The target is large ribosomal subunit protein eL33 from Methanopyrus kandleri: MSEVKRGVIVNYRMGRHTQDPRQCIIEFEGVESRSEAAQLIGKEVIWKHPETGKVIRGKVVDTHGNNGAVRVRFERGLPGQALGTEVTLK

The starting binder is an antibody Fv: VH: QVQLVQSGAEVKKPGASVKVSCKGSGYTFTKYFMHWVRQAPGQRLEWIGEIYPSIDLPKYNQKFKGRVTLTVDISASTAYMELSSLRSEDTAVYYCARVVPIKGTGSYYFIWGQGTLVTVSS VL: DVVMTQSPLSLPVTPGEPASISCRSSQSLVDIFGNTYLNWYLQKPGQSPQLLIYGVSNRASGVPDRFSGSGSGTDFTLKISRVEAEDVGVYYCMQSLGFPITFGQGTKVEIK

Predicted starting complex, target first:
Amino acid sequence: MSEVKRGVIVNYRMGRHTQDPRQCIIEFEGVESRSEAAQLIGKEVIWKHPETGKVIRGKVVDTHGNNGAVRVRFERGLPGQALGTEVTLK
Amino acid sequence: QVQLVQSGAEVKKPGASVKVSCKGSGYTFTKYFMHWVRQAPGQRLEWIGEIYPSIDLPKYNQKFKGRVTLTVDISASTAYMELSSLRSEDTAVYYCARVVPIKGTGSYYFIWGQGTLVTVSS
Amino acid sequence: DVVMTQSPLSLPVTPGEPASISCRSSQSLVDIFGNTYLNWYLQKPGQSPQLLIYGVSNRASGVPDRFSGSGSGTDFTLKISRVEAEDVGVYYCMQSLGFPITFGQGTKVEIK
């Protein structure tokens, strides 16, 4: 099954008291529960730089909380302030 | 059932501001983008901007940058669009619209509010 | 901005006859996954726009099968196989791949 969903980076994952820009907390539109979020585990996530169009790929690695958010690990740290920027789910 | 109910028509003078409200019901307000679109009489639909309620960070059409502000009140399930420094060409019907993603297709569509007529005249 | 261009802008039709509306985009509407972000809306007089076609060719719920969409990349077509009186209004194509989201000029369909 292939589904393209629009997501928003809503927070960074904090590891050992530091911000880790490789991992982000993402809400995908219309995903409202942990069980729905769990269906996204393993799916590819694409971040596209709003100015340059450069692509950074990531993968959903886990659910986050009970309200549908997920944790995504990107292949490299996202440049600049990524909070509030959009991603696409493959 | 999903409903978007907008505030009533407004008459404004040039240079004033207007703030249109859009109350969403029948769905989880924080989990869907809210869009704003306008239509001047006899003109095409024109996208103003969008906001994702849970983070309150809007995106604007550059045409309106500096004059438009999108906000939400999550506790009231209400989105707001404020347009400042009004001109006669801002006379239009203003719509809020909620995205409905279509599973398995990569497409989506809007569910539209009833529209709010804003008239700007001296 | 992605410019959406519709043709024709005015389309008087005889009831029962076919109608065809073209929409061209200044850029491809296809994302890196191959999904195409082109929708068609009908705005009947005095109403909010209503969805007809999403993702180029998929009819929305409740839309009669006389409506069909086709196209790819930058060229898209909406067809009405047999126009009925209830089909009058302004038809818009919309792209949602790029921001700002943009609409075509509209095609006014009316009974002649």

The site spans strands and loops of the target, where acidic Glu27, Glu29, Glu32 and Glu86 accompany Arg6 and nonpolar Val8 and Val10. The heavy chain covers most of it, with salt bridges from heavy Lys31 to target Glu27, heavy Glu50 to target Arg6, and heavy Lys59 to target Glu86. The light chain reaches target Val4 and Lys90.

Binder residues are marked heavy or light, and numbering is sequential along each chain. Nothing here is measured in a lab: the structures are predicted, and each effect is judged from the computed interface. Each round modifies the best design so far, called the parent.

Q: Light Phe33, in CDR-L1, rests against target Val4, Ile46, Thr88 and Lys90. What does tyrosine in its place do?

A: Predicted affinity increases slightly, and this variant becomes the parent. The ring keeps only target Val4 and Lys90. A hydroxyl may suit a partly exposed position, but the contacts do not explain the gain.

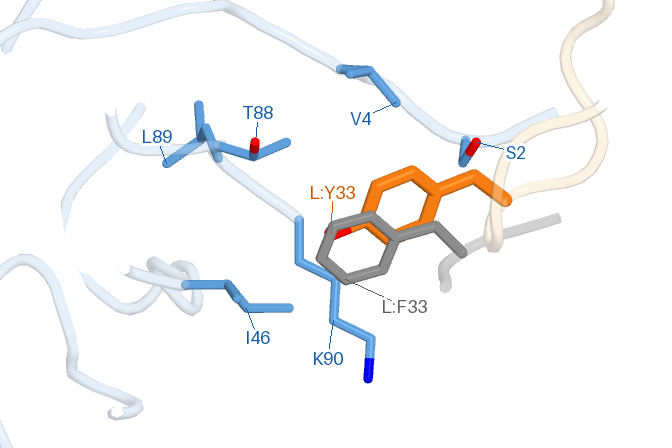
Tyrosine (orange) in place of light Phe33 (gray), with target Val4, Ile46, Thr88 and Lys90 (blue). Dashes in these pictures mark polar contacts in a single prediction; the discussion ignores those that don't recur across predictions.

Q: Nearby, light Asn35 hydrogen-bonds to target Ser2. How does tyrosine fare in its place?

A: It is predicted to weaken binding, so the parent stays. The tyrosine meets target Val4, and heavy Lys103 gains a salt bridge to target Glu3. However, the bond to target Ser2 disappears, as does one between heavy Tyr32 and target Glu32, and these losses may outweigh the gains.

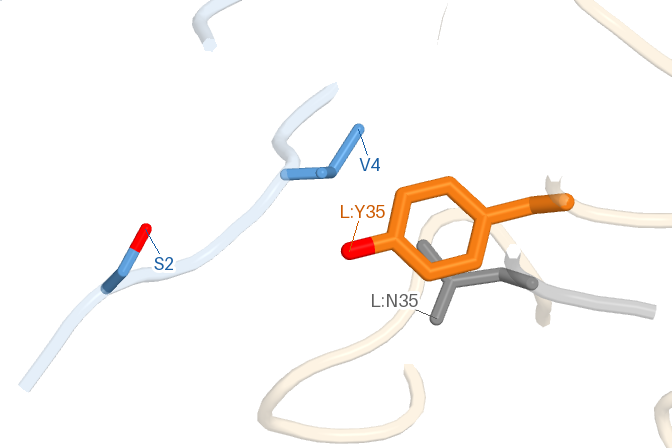
Tyrosine in place of light Asn35, with target Ser2 and Val4.

Q: Heavy Val99, in CDR-H3, touches target Glu29, while light Tyr33 touches target Val4 and Lys90. What about isoleucine in place of the valine and phenylalanine in place of the tyrosine?

A: The pair is predicted to be neutral and is not kept. The phenylalanine adds target Thr88 and Leu89 to its contacts, while the isoleucine only grazes target Arg6 and Glu29. Extra hydrocarbon seems to offer little beside these charged residues.

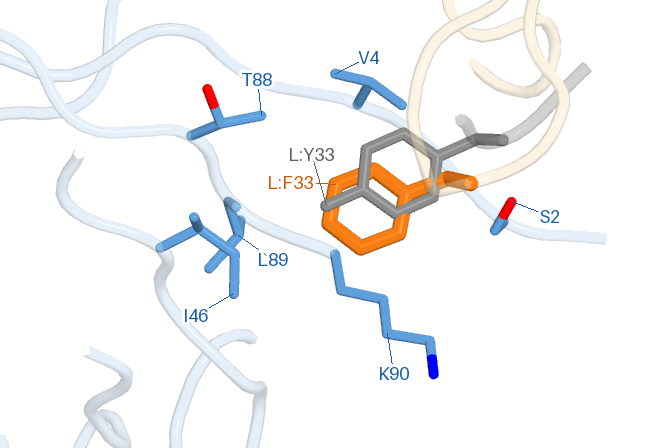
Phenylalanine in place of light Tyr33, with target Val4, Thr88, Leu89 and Lys90.

Q: Heavy Phe33, in CDR-H1, lies against target Arg6, Val8 and Glu29, and its backbone hydrogen-bonds to that glutamate. What if tyrosine takes its place, with threonine in place of heavy Val99, which touches the same glutamate?

A: The variant scores level with the parent, which stays. The tyrosine loses target Val8 but keeps the other contacts, and the threonine hydrogen-bonds to target Glu29. Both substitutions may be harmless, or one may offset the other.

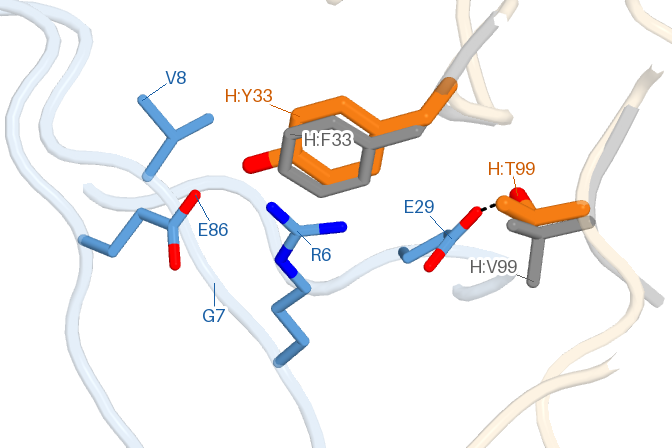
Tyrosine in place of heavy Phe33 and threonine in place of heavy Val99, with target Arg6, Val8 and Glu29.

Q: Heavy Thr28 hydrogen-bonds to target Glu32, and heavy Gly106 brushes target Val4. What follows from histidine in place of the threonine and valine in place of the glycine?

A: Predicted affinity hardly moves, and neither is retained. The histidine preserves the bond and the valine settles against target Val4, but heavy Ser54 loses its hydrogen bond to target Glu27. The gains and losses plausibly cancel.

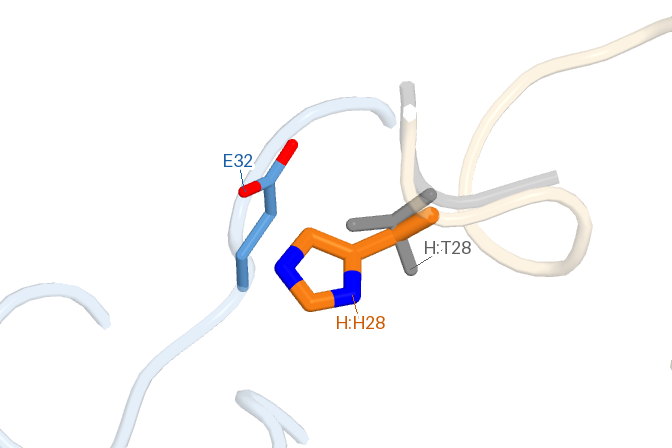
Histidine in place of heavy Thr28, with target Glu32.

Q: In CDR-H1, heavy Thr30 skims target Glu27, while heavy Tyr32 covers target Gly30 and hydrogen-bonds to target Glu32. What does asparagine in place of each do?

A: This round is predicted to be strongly deleterious and is set aside. The binder cannot be placed reliably, so its new contacts are unknown. Asparagine is probably too short to do the tyrosine's work, although the two substitutions cannot be separated.

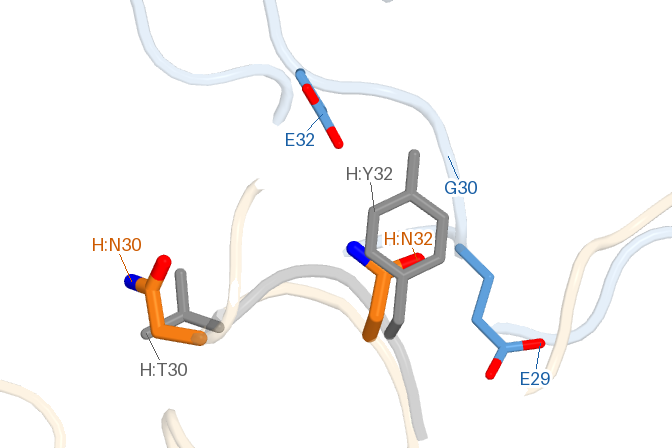
Asparagine in place of both heavy Thr30 and heavy Tyr32, with target Glu29, Gly30 and Glu32.

Q: Consider arginine in place of heavy Phe33, the ring against target Arg6, Val8 and Glu29, with phenylalanine in place of heavy Gly106, which just reaches target Val4. What happens?

A: The variant scores far below the parent and is dropped. No dependable binding geometry emerges. The new arginine could be repelled by target Arg6, and a ring replacing glycine could also strain CDR-H3.

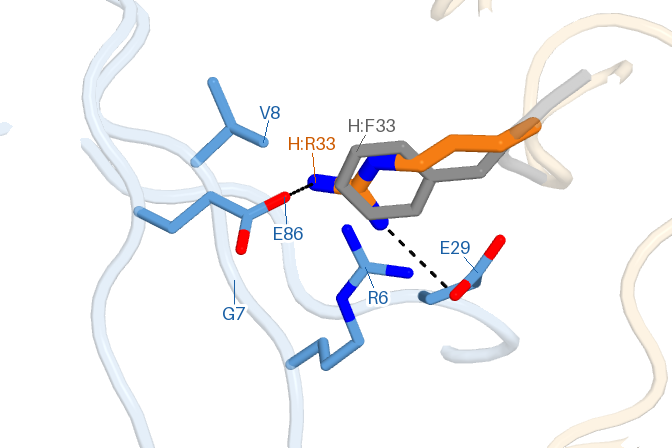
Arginine in place of heavy Phe33, with target Arg6, Val8, Glu29 and Glu86.

Q: Heavy Phe33 and heavy Pro101 both contact target Glu29. How about glutamine in place of the phenylalanine and lysine in place of the proline?

A: Predicted affinity decreases sharply, and the parent stands. The modelled pose is uncertain. Lysine might seem a natural partner for glutamate, but this pair removes both an aromatic face and a proline's restraint on the loop, and either loss could matter.

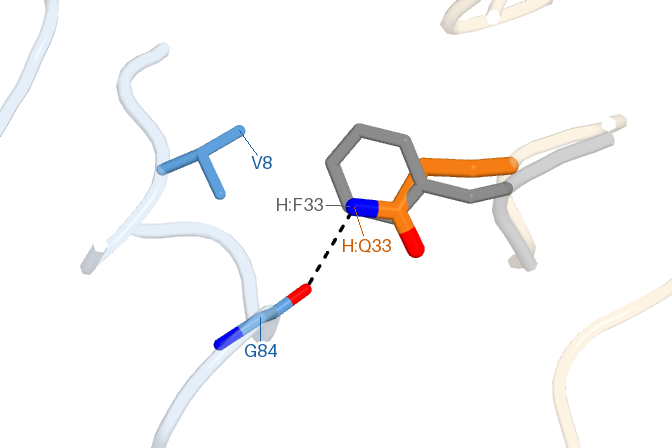
Glutamine in place of heavy Phe33, with the parent overlaid on the new pose beside target Val8 and Gly84.

Q: Heavy Gly106 grazes target Val4, and light Tyr33 leans on target Val4 and Lys90. What comes of tyrosine in place of the glycine and serine in place of light Tyr33?

A: Together they are predicted to weaken binding and are discarded. Heavy Tyr106 touches target Val4 and hydrogen-bonds to target Thr88, but light Ser33 makes no lasting contact, and CDR-H1 loses contacts with target Glu29 and Glu32. The added ring apparently fails to compensate.

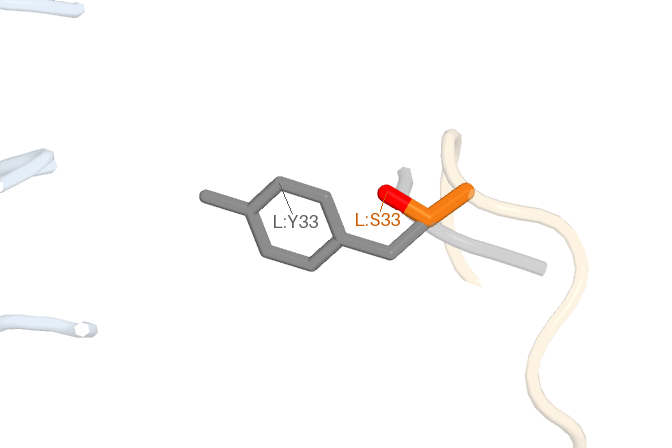
Serine in place of light Tyr33, with the parent overlaid on the new pose and no target residue near enough to draw.

Q: Heavy Tyr32 meets target Gly30 and Glu32, while heavy Tyr52, in CDR-H2, lies on target Val8 and hydrogen-bonds to target Glu27. What about histidine in place of the first and leucine in place of the second?

A: The predicted effect is severely deleterious, so both tyrosines stay. There is no trustworthy pose to inspect. Leucine's side chain cannot hydrogen-bond and histidine has a shorter reach, so the links to both glutamates may suffer.

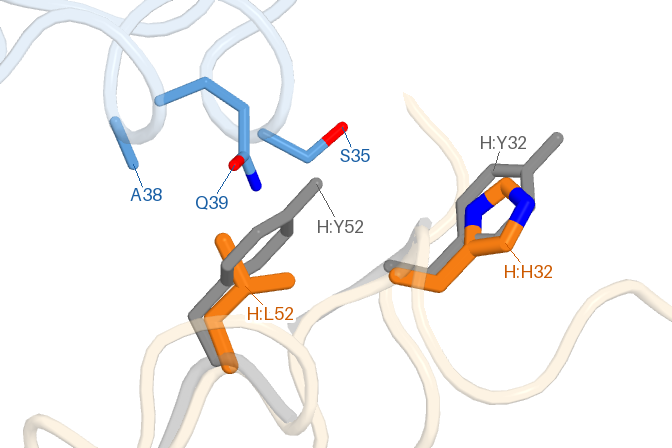
Histidine in place of heavy Tyr32 and leucine in place of heavy Tyr52, with the parent overlaid on the new pose beside target Ser35, Ala38 and Gln39.

Q: What does a lone substitution do, lysine in place of heavy Phe33, where the ring contacts target Arg6, Val8 and Glu29?

A: It is predicted to weaken binding greatly and is not adopted. The lysine keeps target Val8 but leaves target Arg6 and Glu29, forming a salt bridge with target Glu86. Meanwhile heavy Lys31 loses its salt bridge to target Glu27 and its backbone bond to target Gly30. This suggests that an aromatic ring here helps seat CDR-H1 as a whole, which a new charge pair cannot make up for.

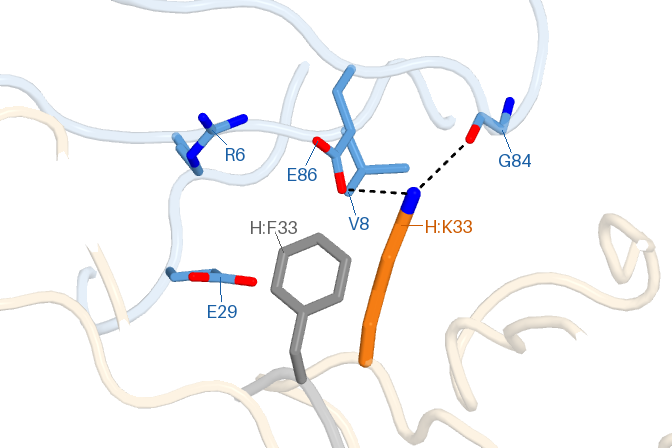
Lysine in place of heavy Phe33, with target Arg6, Val8, Glu29, Gly84 and Glu86.

Q: In CDR-H2, heavy Leu57 sits against target Gly84, and heavy Pro58 has no consistent partner. How do serine in place of the leucine and threonine in place of the proline fare?

A: They are predicted to be beneficial, and both enter the parent. The serine still touches target Gly84 and now hydrogen-bonds to its backbone, while the threonine finds no regular contact. Glycine leaves its backbone accessible, which probably suits a small polar partner, though removing the proline may also help the loop adjust.

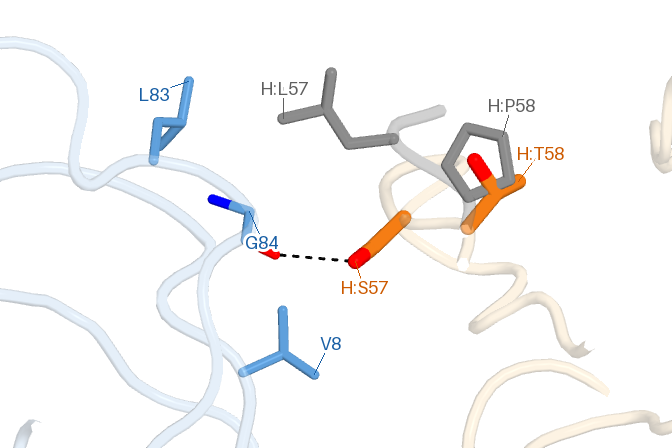
Serine in place of heavy Leu57 and threonine in place of heavy Pro58, with target Val8, Leu83 and Gly84.

Q: Heavy Thr105 brushes target Val4, and light Tyr33 contacts target Val4 and Lys90. What about serine in place of the threonine and phenylalanine in place of the tyrosine?

A: The prediction is neutral, leaving the parent unchanged. The phenylalanine keeps the same partners, and the serine only skims target Glu3 and Val4. These conservative substitutions seem to disturb little.

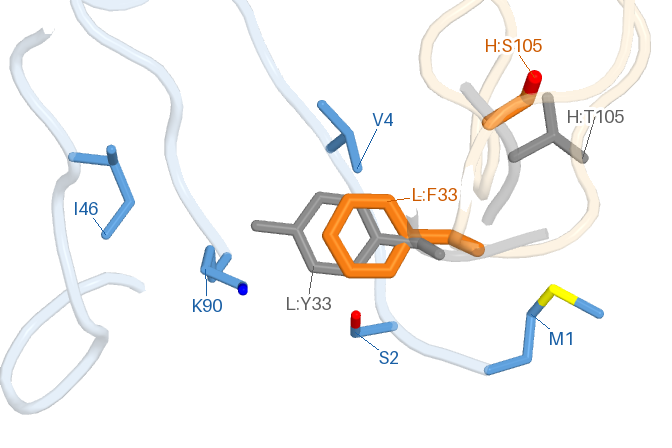
Phenylalanine in place of light Tyr33 and serine in place of heavy Thr105, with target Val4, Ile46 and Lys90.

Q: Heavy Gly104 has marginal contact with target Met1 and Glu3. What if phenylalanine goes in its place and also in place of light Tyr33, beside target Val4 and Lys90?

A: Predicted affinity decreases, and the pair is left behind. CDR-H3 gains backbone hydrogen bonds to target Ser2, but light Phe33 trades target Val4 for other neighbours, and heavy Ser54 loses its bond to target Glu27. Since the light substitution also appears in neutral rounds, reshaping at the glycine is the likelier cause.

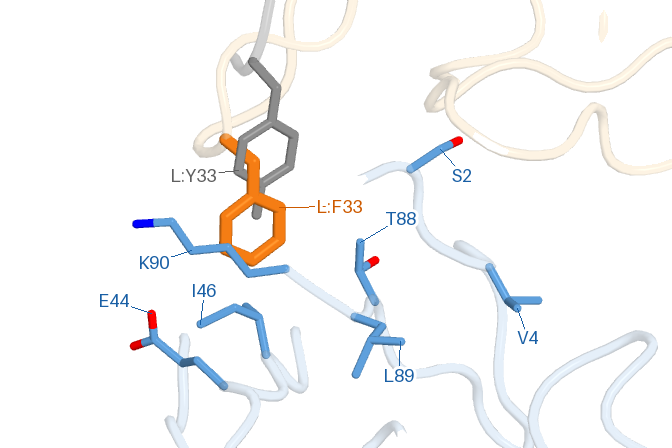
Phenylalanine in place of light Tyr33, with target Val4, Ile46, Thr88, Leu89 and Lys90.

Q: Heavy Pro101 rests on target Glu29, and heavy Gly106 just reaches target Val4. What do glutamine in place of the proline and methionine in place of the glycine do?

A: The variant scores about the same as the parent and is not kept. The glutamine hydrogen-bonds to the backbone of target Val4, and the methionine lies against that residue. Neither the glutamine nor heavy Val99 now rests on target Glu29, so the loop may simply exchange one foothold for another.

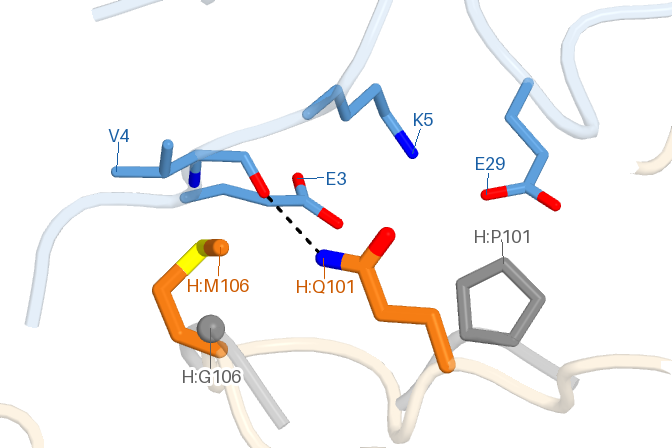
Glutamine in place of heavy Pro101 and methionine in place of heavy Gly106, with target Val4 and Glu29.

Q: In the current parent, heavy Val99 still touches target Glu29, and light Tyr33 touches target Val4 and Lys90. How do isoleucine and phenylalanine in their respective places fare now?

A: Again they are predicted to be neutral, and the parent stays. The isoleucine contacts target Glu29, while the phenylalanine keeps only target Lys90. A larger nonpolar side chain presumably gives the glutamate nothing new.

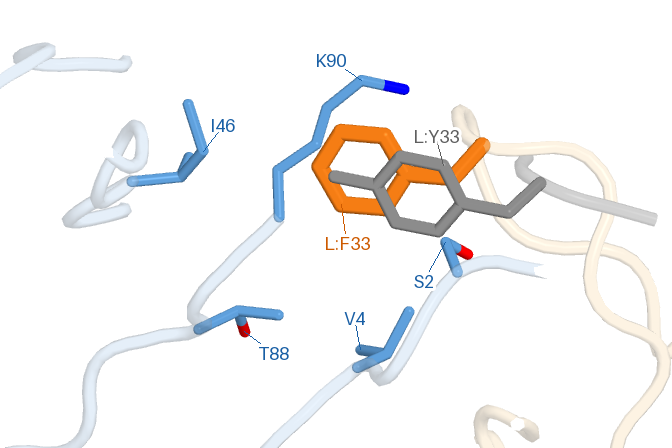
Phenylalanine in place of light Tyr33, with target Val4, Ile46, Thr88 and Lys90.

Q: Heavy Tyr32 contacts target Glu29, Gly30 and Glu32. Heavy Lys59 pairs with target Glu86 but sits near the like charge of target Arg6. What about lysine in place of heavy Tyr32 and tyrosine in place of heavy Lys59?

A: Predicted affinity decreases steeply, and neither is carried forward. The binder's placement becomes unreliable. Losing the CDR-H1 ring, the salt bridge or both could be responsible.

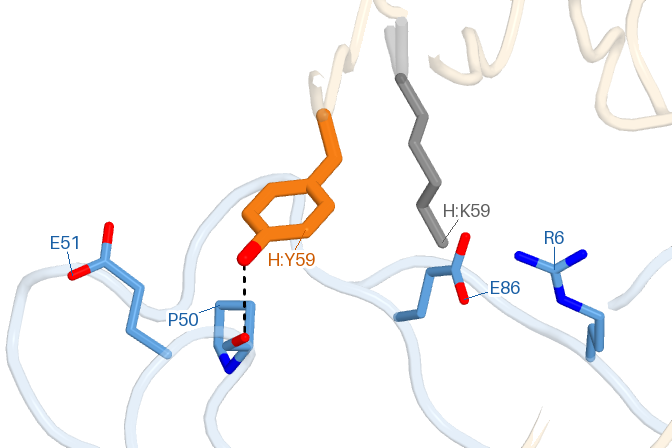
Tyrosine in place of heavy Lys59, with target Arg6, Pro50, Glu51 and Glu86.

Q: Heavy Val99 and heavy Pro101 both lie against target Glu29. What happens with threonine in place of the first and valine in place of the second?

A: The pair is predicted to strengthen binding and joins the parent. Heavy Thr99 hydrogen-bonds to target Glu29, while heavy Val101 maintains the packing. Threonine has nearly valine's shape but offers the glutamate a hydroxyl, which may explain the gain. Yet it was neutral alongside heavy Tyr33 in an earlier round, so the credit belongs to the pair.

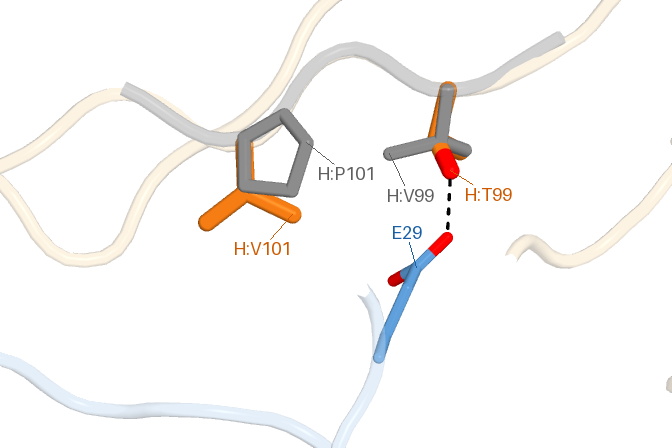
Threonine in place of heavy Val99 and valine in place of heavy Pro101, with target Glu29.

Q: Neither heavy Ser107 nor light Ile101 consistently touches the target. What do isoleucine in place of the serine and leucine in place of light Ile101 do?

A: Predicted affinity is essentially unchanged, and the parent remains. Heavy Gly104 gains a backbone hydrogen bond to target Glu3, but neither new side chain engages the target, which probably explains the lack of effect.

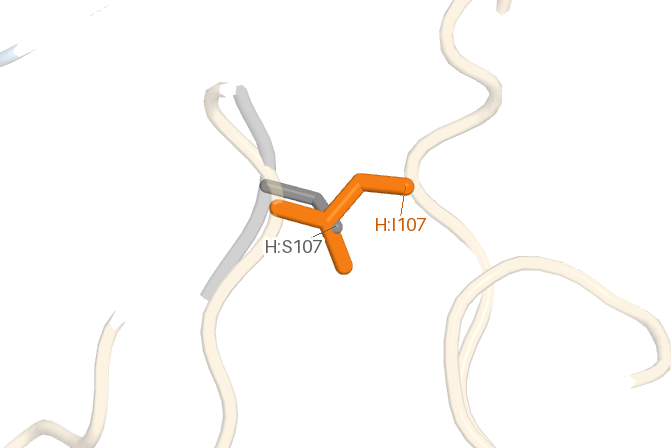
Isoleucine in place of heavy Ser107, with no target residue near enough to draw.

The best design carries light Tyr33 and heavy Ser57, Thr58, Thr99 and Val101. It scores far above the starting antibody, and its interface is predicted with confidence.

Its sequence is: VH: QVQLVQSGAEVKKPGASVKVSCKGSGYTFTKYFMHWVRQAPGQRLEWIGEIYPSIDSTKYNQKFKGRVTLTVDISASTAYMELSSLRSEDTAVYYCARTVVIKGTGSYYFIWGQGTLVTVSS VL: DVVMTQSPLSLPVTPGEPASISCRSSQSLVDIYGNTYLNWYLQKPGQSPQLLIYGVSNRASGVPDRFSGSGSGTDFTLKISRVEAEDVGVYYCMQSLGFPITFGQGTKVEIK

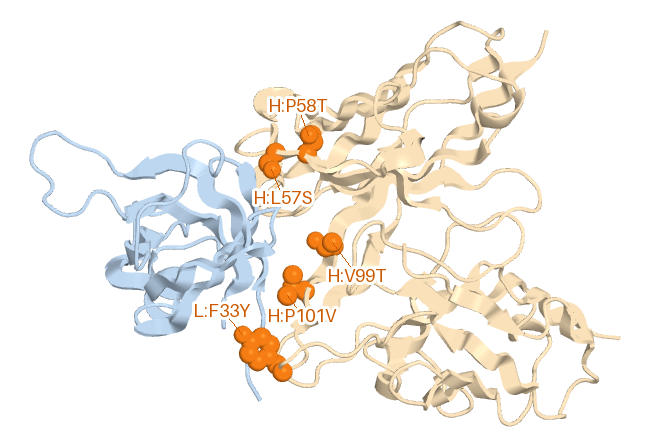
The whole final complex, with the target pale blue, the binder pale orange and side chains that differ from the start as orange spheres.

What, then, does this target want from a binder? The predictions favor an aromatic core surrounded by hydrogen-bond donors. Heavy Phe33 lies across target Arg6, Val8 and Glu29, while heavy Tyr32 and Tyr52 combine ring packing with bonds to target Glu32 and Glu27, respectively. Heavy Thr28 and Ser54 add bonds to those glutamates, and heavy Lys31, Glu50 and Lys59 supply salt bridges.

Around that core, the predictions favor small hydroxyl side chains within reach of an acceptor: heavy Ser57 at the backbone of target Gly84, introduced with heavy Thr58, and heavy Thr99 at target Glu29, introduced with heavy Val101. At light position 33 they favor a ring near target Val4 and Lys90, with at most a slight preference for tyrosine.

The clearest thing to avoid is a flexible charged or polar side chain in place of heavy Phe33, even a lysine that finds a glutamate. Every variant lacking heavy Tyr32 or Tyr52 also scores far below its parent, although each carries two substitutions. Added bulk near target Ser2 and Val4 brings no predicted gain in the combinations tried, so a new contact is best weighed against the contacts it displaces.